User: The target is a ribbon-helix-helix domain antitoxin from Corynebacterium.

Target sequence: MFGLFKKKEPASHIAADKTTTPMSPAMTLMMAQEIPMLDSKDRVRVYEILDNYDGPEITSQEELPQEIRDLMDL

Starting nanobody, numbered sequentially: EVQLVESGGGLVQPGGSLTLSCAASGFTSDIYFMAWYRQAPGKKRELVAGVLFKHILSYMDSVKGRFTISRDNAKNSVYLQMNSLRAEDTAVYYCAAVDWDSGGKLYWGQGTLVTVSS

The two are predicted to dock like this:
């Protein structure tokens, strides 16, 4: 059973290929605790924005993309 | 019953490496945040690294370039590869998780001790 290559690709590629991070740990925790308060459409939109984020590391609420701030009432 | 079980802690020399593992079980909804925290004696527990959703990673500054968090979503497991360990990394390491049913609250493991000492 050589399915190991397929099982490794999602986790190992994510970890190995994404050594830069969009947010500091404090911001990531804040986002993790606030996202459940959103409806499902807004959760998906926040995920999409973060997944495609290519800017400098976000270390405060003021540094969040404006659309995320609007969606989360920040 | 919700459980987070850490493993992989131990005694290691400065400059050495360890891999921590955490297996989650008993959750009734998807886990969308998994993280490693650490607590040194007399210190506050601090967030070391986290995975938001599938692959949005974060690291505290002092571990960037040395530690790598990864997640196996099929197994609900999170890992912390710790390289170039220093005495200051000595702590109890805790796995933490948030699922959709928790309202943003963290579930915690019991911790695994990492000692970095010459």
């Amino acid at each position: 059973m050589f399915g190991l290559f397929k099982k490794k690709e999602p986790a190992s590629h994510i970890a190995a290929d994404k050594t830069t991070t969009p947010m500091s740990p404090a911001m990531t925790l804040m986002m993790a605790q606030e996202i459940p308060m959103l409806d499902s459409k807004d959760r998906v939109r926040v995920y999409e924005i973060l997944d495609n984020y290519d800017g400098p590391e976000i270390t405060s609420q003021e540094e969040l993309p404006q659309e995320i701030r609007d969606l989360m009432d920040l | 019953e919700v459980q987070l079980v850490e493993s992989g802690g131990g005694l290691v020399q400065p400059g050495g490496s360890l891999t921590l593992s955490c297996a989650a079980s008993g959750f009734t909804s998807d886990i969308y945040f998994m993280a490693w925290y650490r607590q040194a004696p007399g210190k506050k527990r601090e967030l070391v690294a986290g995975v938001l959703f599938k692959h949005i990673l974060s690291y505290m500054d002092s571990v960037k370039g040395r530690f790598t968090i990864s997640r196996d979503n099929a197994k609900n497991s999170v890992y912390l590869q710790m390289n170039s360990l220093r005495a200051e990394d000595t702590a109890v390491y805790y796995c933490a998780a948030v699922d959709w049913d928790s309202g943003g609250k963290l579930y915690w493991g019991q911790g695994t001790l990492v000692t970095v000492s010459s």

Expert: Every structure and binding outcome here is computed, and none is measured.

User: What do the binder mutations F53→L and G103→I do?

Expert: Predicted affinity decreases. In the parent sequence, F53 in CDR2 rests against target I35 and Y47, while G103 in CDR3 only grazes target Q33 and M37. The candidate cannot be placed reliably, so its contacts are unknown and either mutation could be responsible.

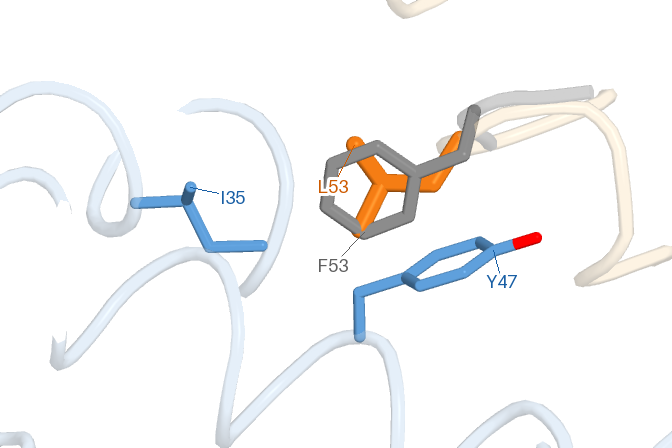
Binder F53→L is overlaid on the parent pose, with the old side chain gray, the new one orange, and target I35 and Y47 blue. Dashes in these pictures mark polar contacts in a single prediction; only those that persist from model to model count as bonds in the text.

User: What about F53→I alone?

Expert: It comes out behind in the prediction. Isoleucine keeps target Y47 but trades I35 for L50. Binder H55 and I56 also lose their packing against target Y47, and binder W100 leaves target P36. The broad phenyl ring may help seat the surrounding interface.

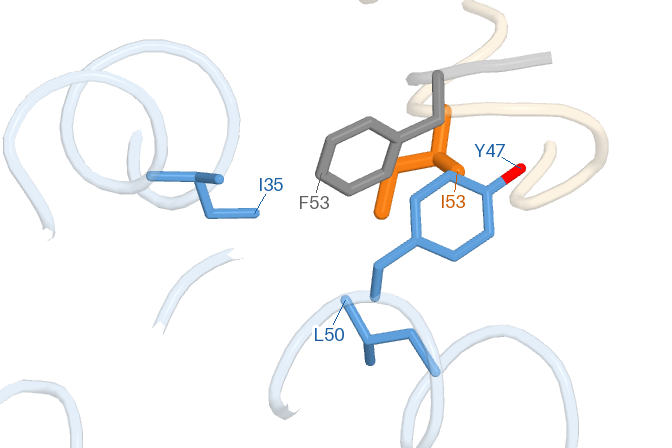
F53→I is shown with target I35, Y47 and L50.

User: And S58→N?

Expert: Computed binding goes down sharply. S58 in CDR2 lies against target P25 and hydrogen-bonds to target T28. Asparagine can also form hydrogen bonds, but the candidate has no dependable placement, suggesting too little room for a longer side chain.

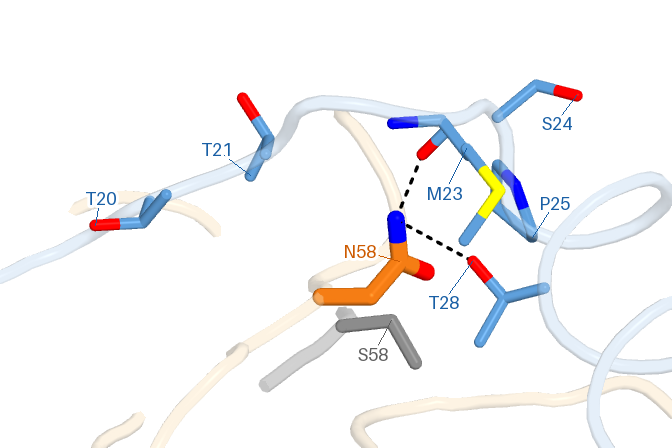
S58→N is shown with target P25 and T28.

User: How does L57→I with L106→E fare?

Expert: It brings a large predicted gain and becomes the parent sequence. Position 57 in CDR2 still only brushes the target loop at T21 to M23, and E106 in CDR3 meets target L29 as leucine did. Binder G104 loses its backbone hydrogen bond to target Q33. These contacts do not explain the gain, and neither mutation can take sole credit.

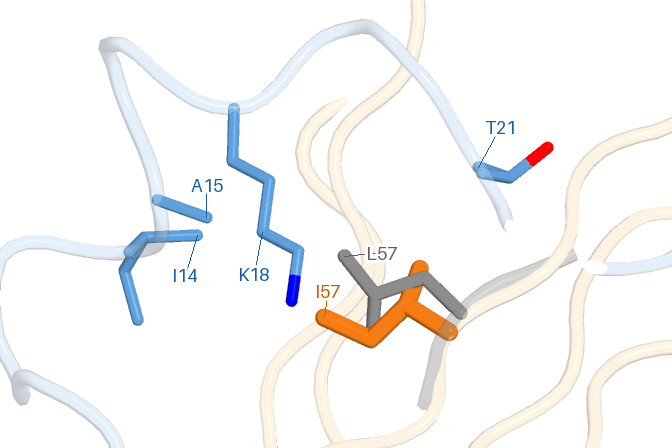
L57→I appears beside target A15, K18 and T21.

User: What happens with K54→F and Y59→L?

Expert: The predicted effect is strongly negative. In the parent's CDR2, K54 skims target Y47 and Y59 leans on target T21. The mutations remove a charge and an aromatic contact residue, but the resulting arrangement is too uncertain to show which matters.

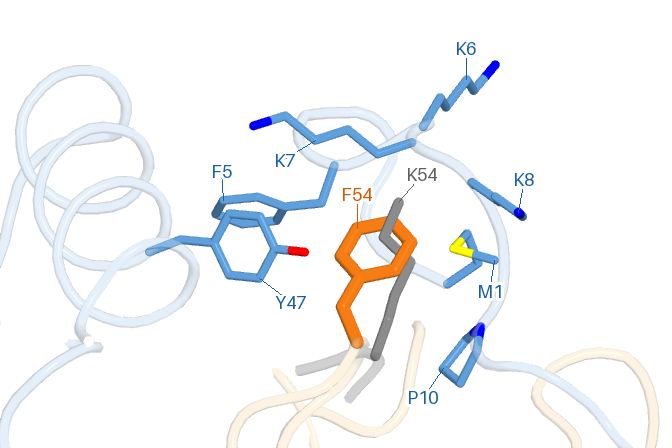
K54→F is overlaid on the parent pose near target Y47.

User: And F33→G with L52→V?

Expert: Predicted affinity decreases greatly, with no reliable binding mode. F33 in CDR1 covers target T28, L29 and A32, and L52 in CDR2 meets target T28, A32 and I35. Shrinking both probably strips nonpolar contact from this helix face.

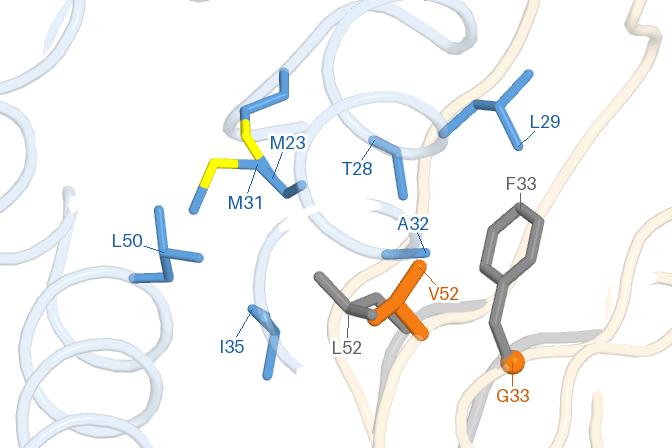
F33→G and L52→V are overlaid on the parent pose beside target T28, L29, A32 and I35.

User: What does D30→Q with F53→V give?

Expert: A large predicted loss, and an uncertain placement. D30 in CDR1 has no consistent target contact, whereas F53 spans target I35 and Y47. Losing the ring is a plausible cause, in line with the earlier replacements, though D30→Q may contribute.

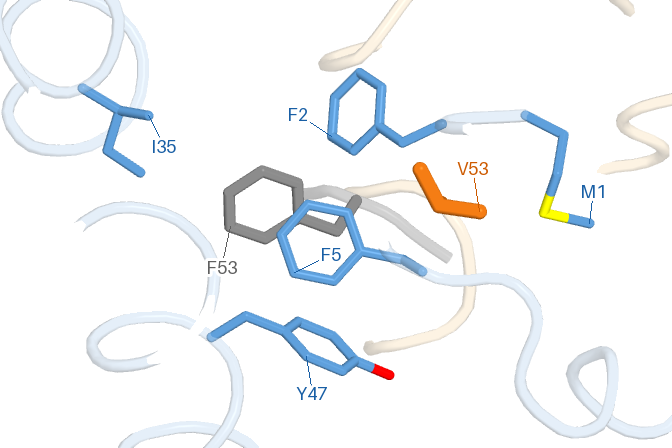
F53→V is overlaid on the parent pose with target I35 and Y47.

User: How about H55→E, I57→L and Y59→N, all in CDR2?

Expert: This candidate comes out far behind in the prediction. Binder H55 hydrogen-bonds to target Y47 and D51, so glutamate might be repelled by that aspartate. The other two mutations alter residues beside target T21, and without a trustworthy complex the effects cannot be separated.

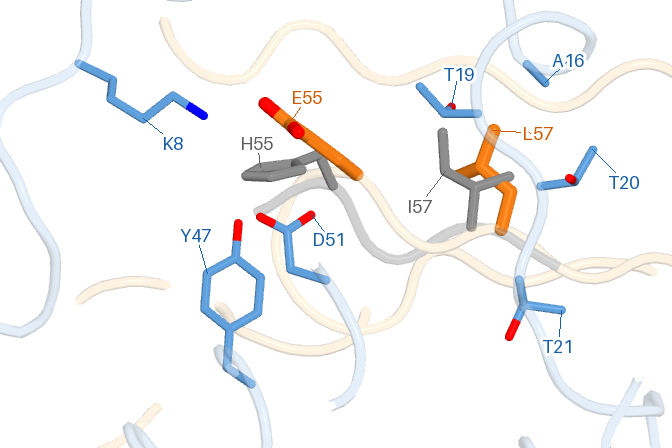
H55→E and I57→L appear with target T21, Y47 and D51.

User: And H55→N with I56→V?

Expert: Predicted affinity increases, making this the parent sequence. N55 keeps the hydrogen bonds to target Y47 and D51 without histidine's packing, and V56 still lies against target Y47 and L50. A compact, neutral amide may suit this polar spot, although neither mutation is tested alone.

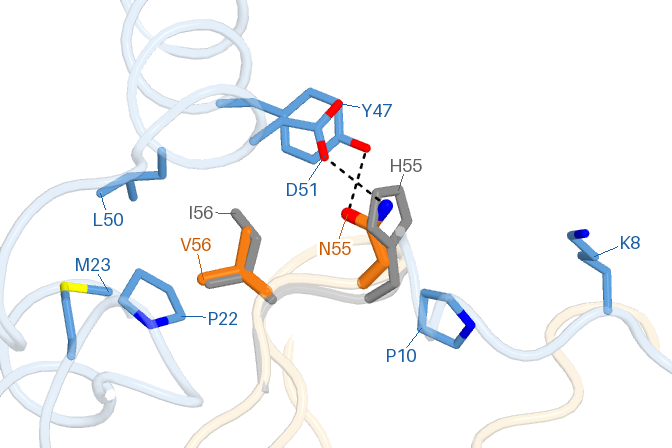
H55→N and I56→V appear with target Y47, L50 and D51.

User: What does S58→F do?

Expert: Computed binding goes down steeply. Serine's fit against target P25 and hydrogen bond to T28 give way to an unresolved arrangement. With both asparagine and phenylalanine disfavored, size looks like the constraint.

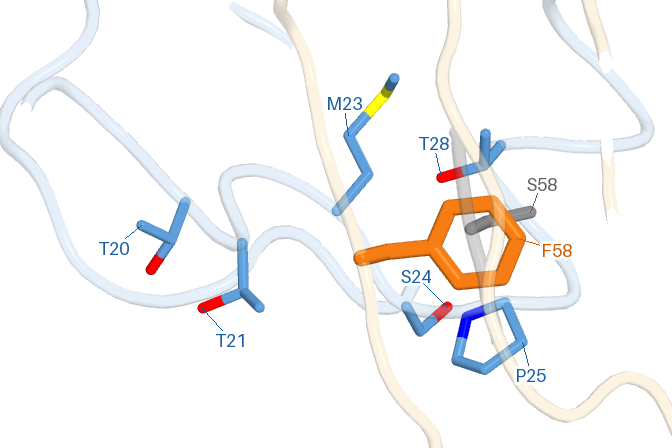
S58→F is shown with target P25 and T28.

User: What about Y32→G with L52→Y?

Expert: The predicted loss is large, and the binder has no clear placement. Y32 in CDR1 hydrogen-bonds to the backbone of target A32 and covers A32 and P36, which glycine has no side chain to do. Tyrosine at 52 may also crowd target T28 and A32, where leucine fits.

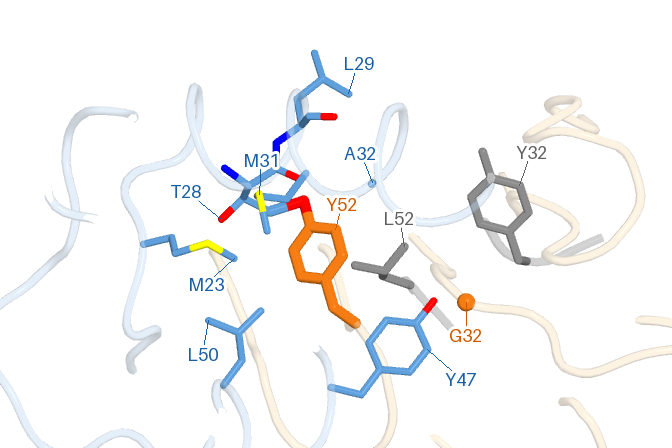
Y32→G and L52→Y appear beside target T28 and A32.

User: And N55→Y?

Expert: Predicted affinity decreases sharply. Tyrosine loses the hydrogen bonds to target Y47 and D51, only grazing them and K18. The binder shifts, and its V56 leaves target Y47. The ring is probably too long to position its hydroxyl for the same bonds.

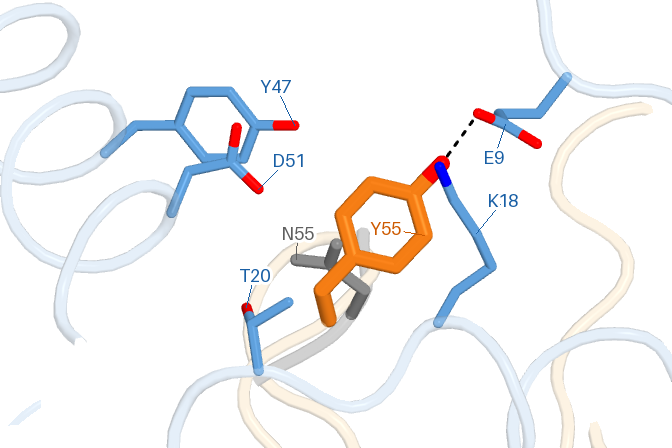
N55→Y is shown near target K18, Y47 and D51, with the old binder overlaid on the new pose.

User: How do V56→I, V98→A and W100→V fare together?

Expert: They come out ahead in the prediction and enter the parent sequence. I56 reaches target P22 and D51 as well as Y47 and L50. In CDR3, position 98 has no steady contact either way, and V100 keeps target R43 but gives up I35 and P36.

Elsewhere, binder Y32 gains target I35, binder L47 gains target L29, and binder G104 regains its bond to target Q33. Binder S58 leaves target P25, and binder D61 is no longer near the like-charged target E57. Redistributed packing and reduced repulsion may help, but no single mutation can be credited.

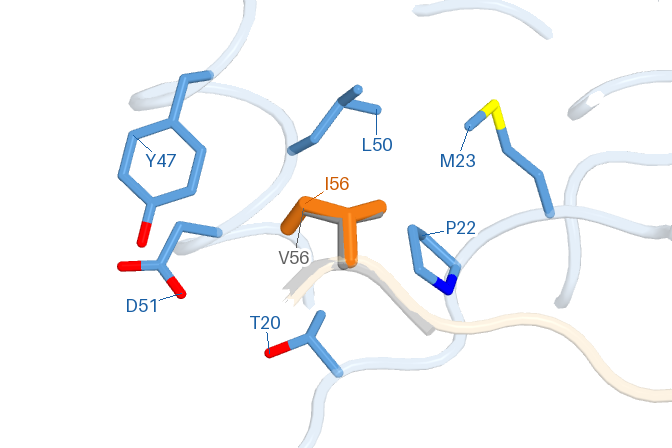
V56→I is shown with target P22, Y47, L50 and D51, with the old binder overlaid on the new pose.

User: What does K54→Q change?

Expert: Computed binding is essentially unchanged, so the parent sequence keeps lysine. Glutamine stays against target Y47 and adds a hydrogen bond to it, while binder G104 loses its bond to target Q33. The two changes may offset each other.

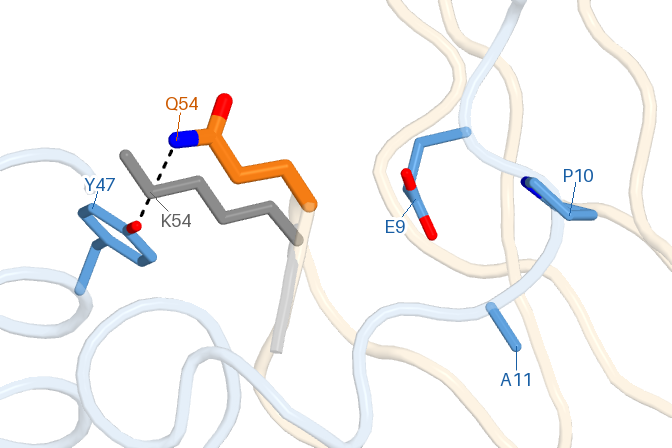
K54→Q is shown beside target Y47.

User: And L52→H with K54→Y?

Expert: The predicted effect is strongly negative, with no dependable complex. Binder L52 sits against target T28, A32 and I35, a largely nonpolar patch that may not suit histidine. Replacing lysine with a bulky ring beside target Y47 could also contribute.

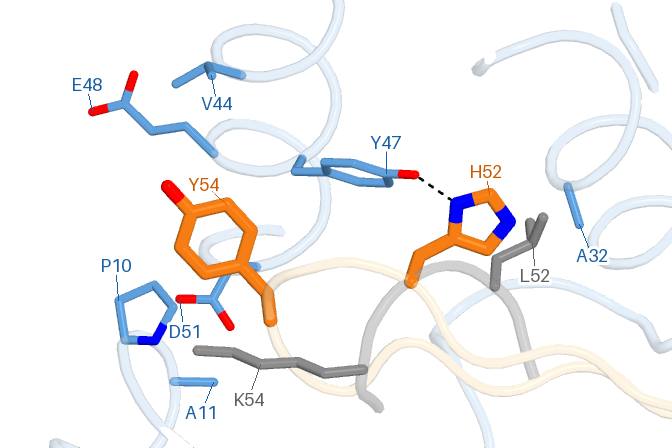
L52→H and K54→Y appear with target A32 and Y47.

User: What about I57→T?

Expert: Computed binding goes up, and this becomes the parent sequence. Isoleucine only brushes target T20 to P22. Threonine rests against target T19, pairs backbone to backbone with T20, and also hydrogen-bonds to the T20 backbone and to T21. Binder N55 gains contact with target T19 and a bond to the K18 backbone. The new hydroxyl probably helps secure this polar loop alongside CDR2.

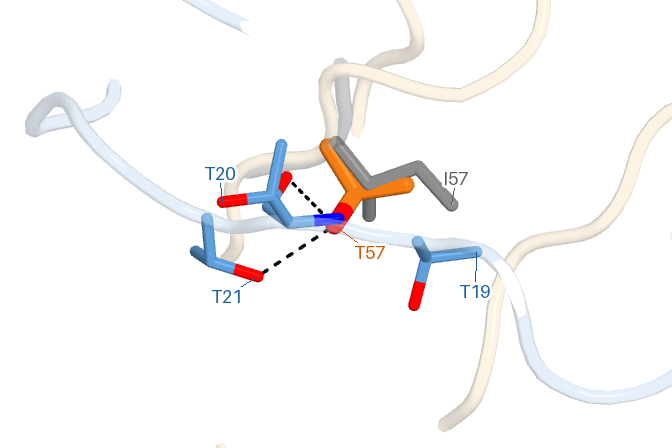
I57→T is shown with target T19, T20 and T21.

User: How about N55→V, V100→W and G104→V?

Expert: That candidate falls far behind in the prediction and cannot be positioned reliably. Valine cannot reproduce the side-chain hydrogen bonds from binder N55 to target K18, Y47 and D51, a likely cost. Added bulk at 100, beside target R43, or at 104, near target A32 and P36, may matter too.

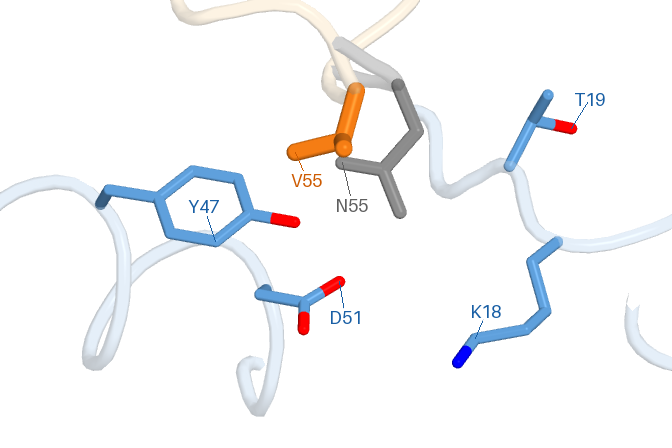
N55→V is overlaid on the parent pose with target K18, T19, Y47 and D51.

User: And F53→I with N55→S?

Expert: Predicted affinity decreases greatly. I53 retains target I35 and Y47 and adds L50, but S55 merely skims target K18 and D51, apparently too short for asparagine's bonds. Binder K54 and I56 lose target Y47, and binder L52 loses target T28. New contacts from binder D30 to target Y47 and binder F33 to target T28 do not appear to compensate.

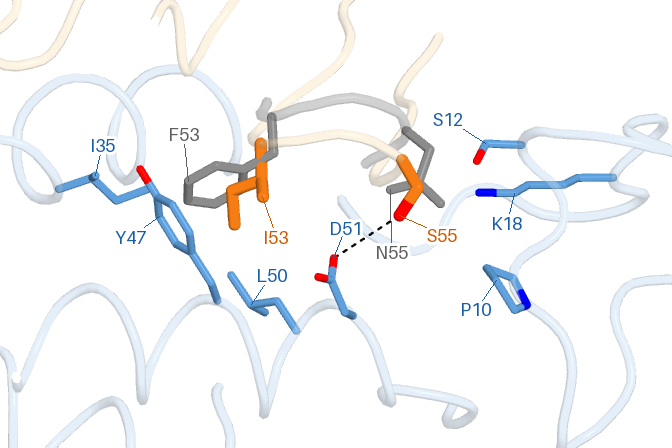
F53→I and N55→S appear with target K18, I35, Y47, L50 and D51.

User: What does T57→L do?

Expert: It gives a predicted loss, so threonine stays. Leucine preserves the contact with target T19 and the backbone pairing with T20, but loses the side-chain hydrogen bonds to T20 and T21. That supports a role for the hydroxyl itself.

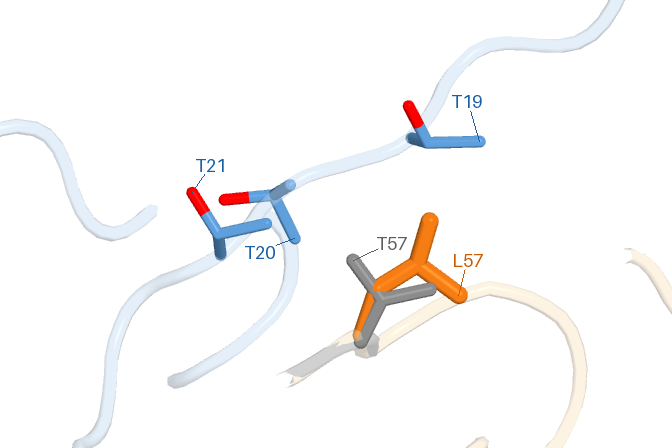
T57→L is shown with target T19, T20 and T21.

User: Which design is best overall?

Expert: The predictions favor the one carrying H55→N, L57→T, V98→A, W100→V and L106→E. It has a confidently modelled interface and a large predicted gain over the start.

Its sequence is: EVQLVESGGGLVQPGGSLTLSCAASGFTSDIYFMAWYRQAPGKKRELVAGVLFKNITSYMDSVKGRFTISRDNAKNSVYLQMNSLRAEDTAVYYCAAADVDSGGKEYWGQGTLVTVSS

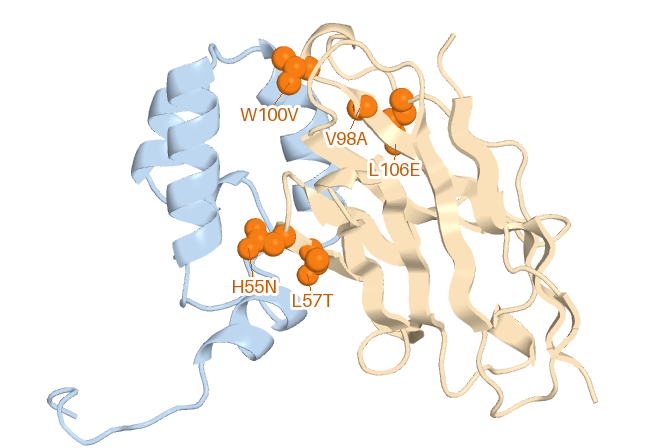
The final complex shows the target in pale blue and the binder in pale orange, with side chains that differ from the start as orange spheres.

User: What does this target want from a binder?

Expert: The predictions favor an interface led by CDR2, with compact polar side chains beside hydrophobic ones. Binder N55 supplies an amide for target Y47, D51 and the K18 backbone, T57 a hydroxyl for target T20 and T21, and S58 a small hydrogen-bonding group for target T28. An aromatic F53 suits target I35 and Y47, and a branched aliphatic residue at 56 suits target Y47 and L50.

They also favor keeping binder Y32, F33 and L52 over the target helix around A32, though that evidence comes from combined mutations, as does the support for binder A98, V100 and E106. They disfavor enlarging binder position 58, replacing the ring at 53 with an aliphatic side chain, and giving up the side-chain hydrogen bonds at 55 or 57. Aromatic residues at 54 and a negative charge at 55 also look risky, although neither is tested alone.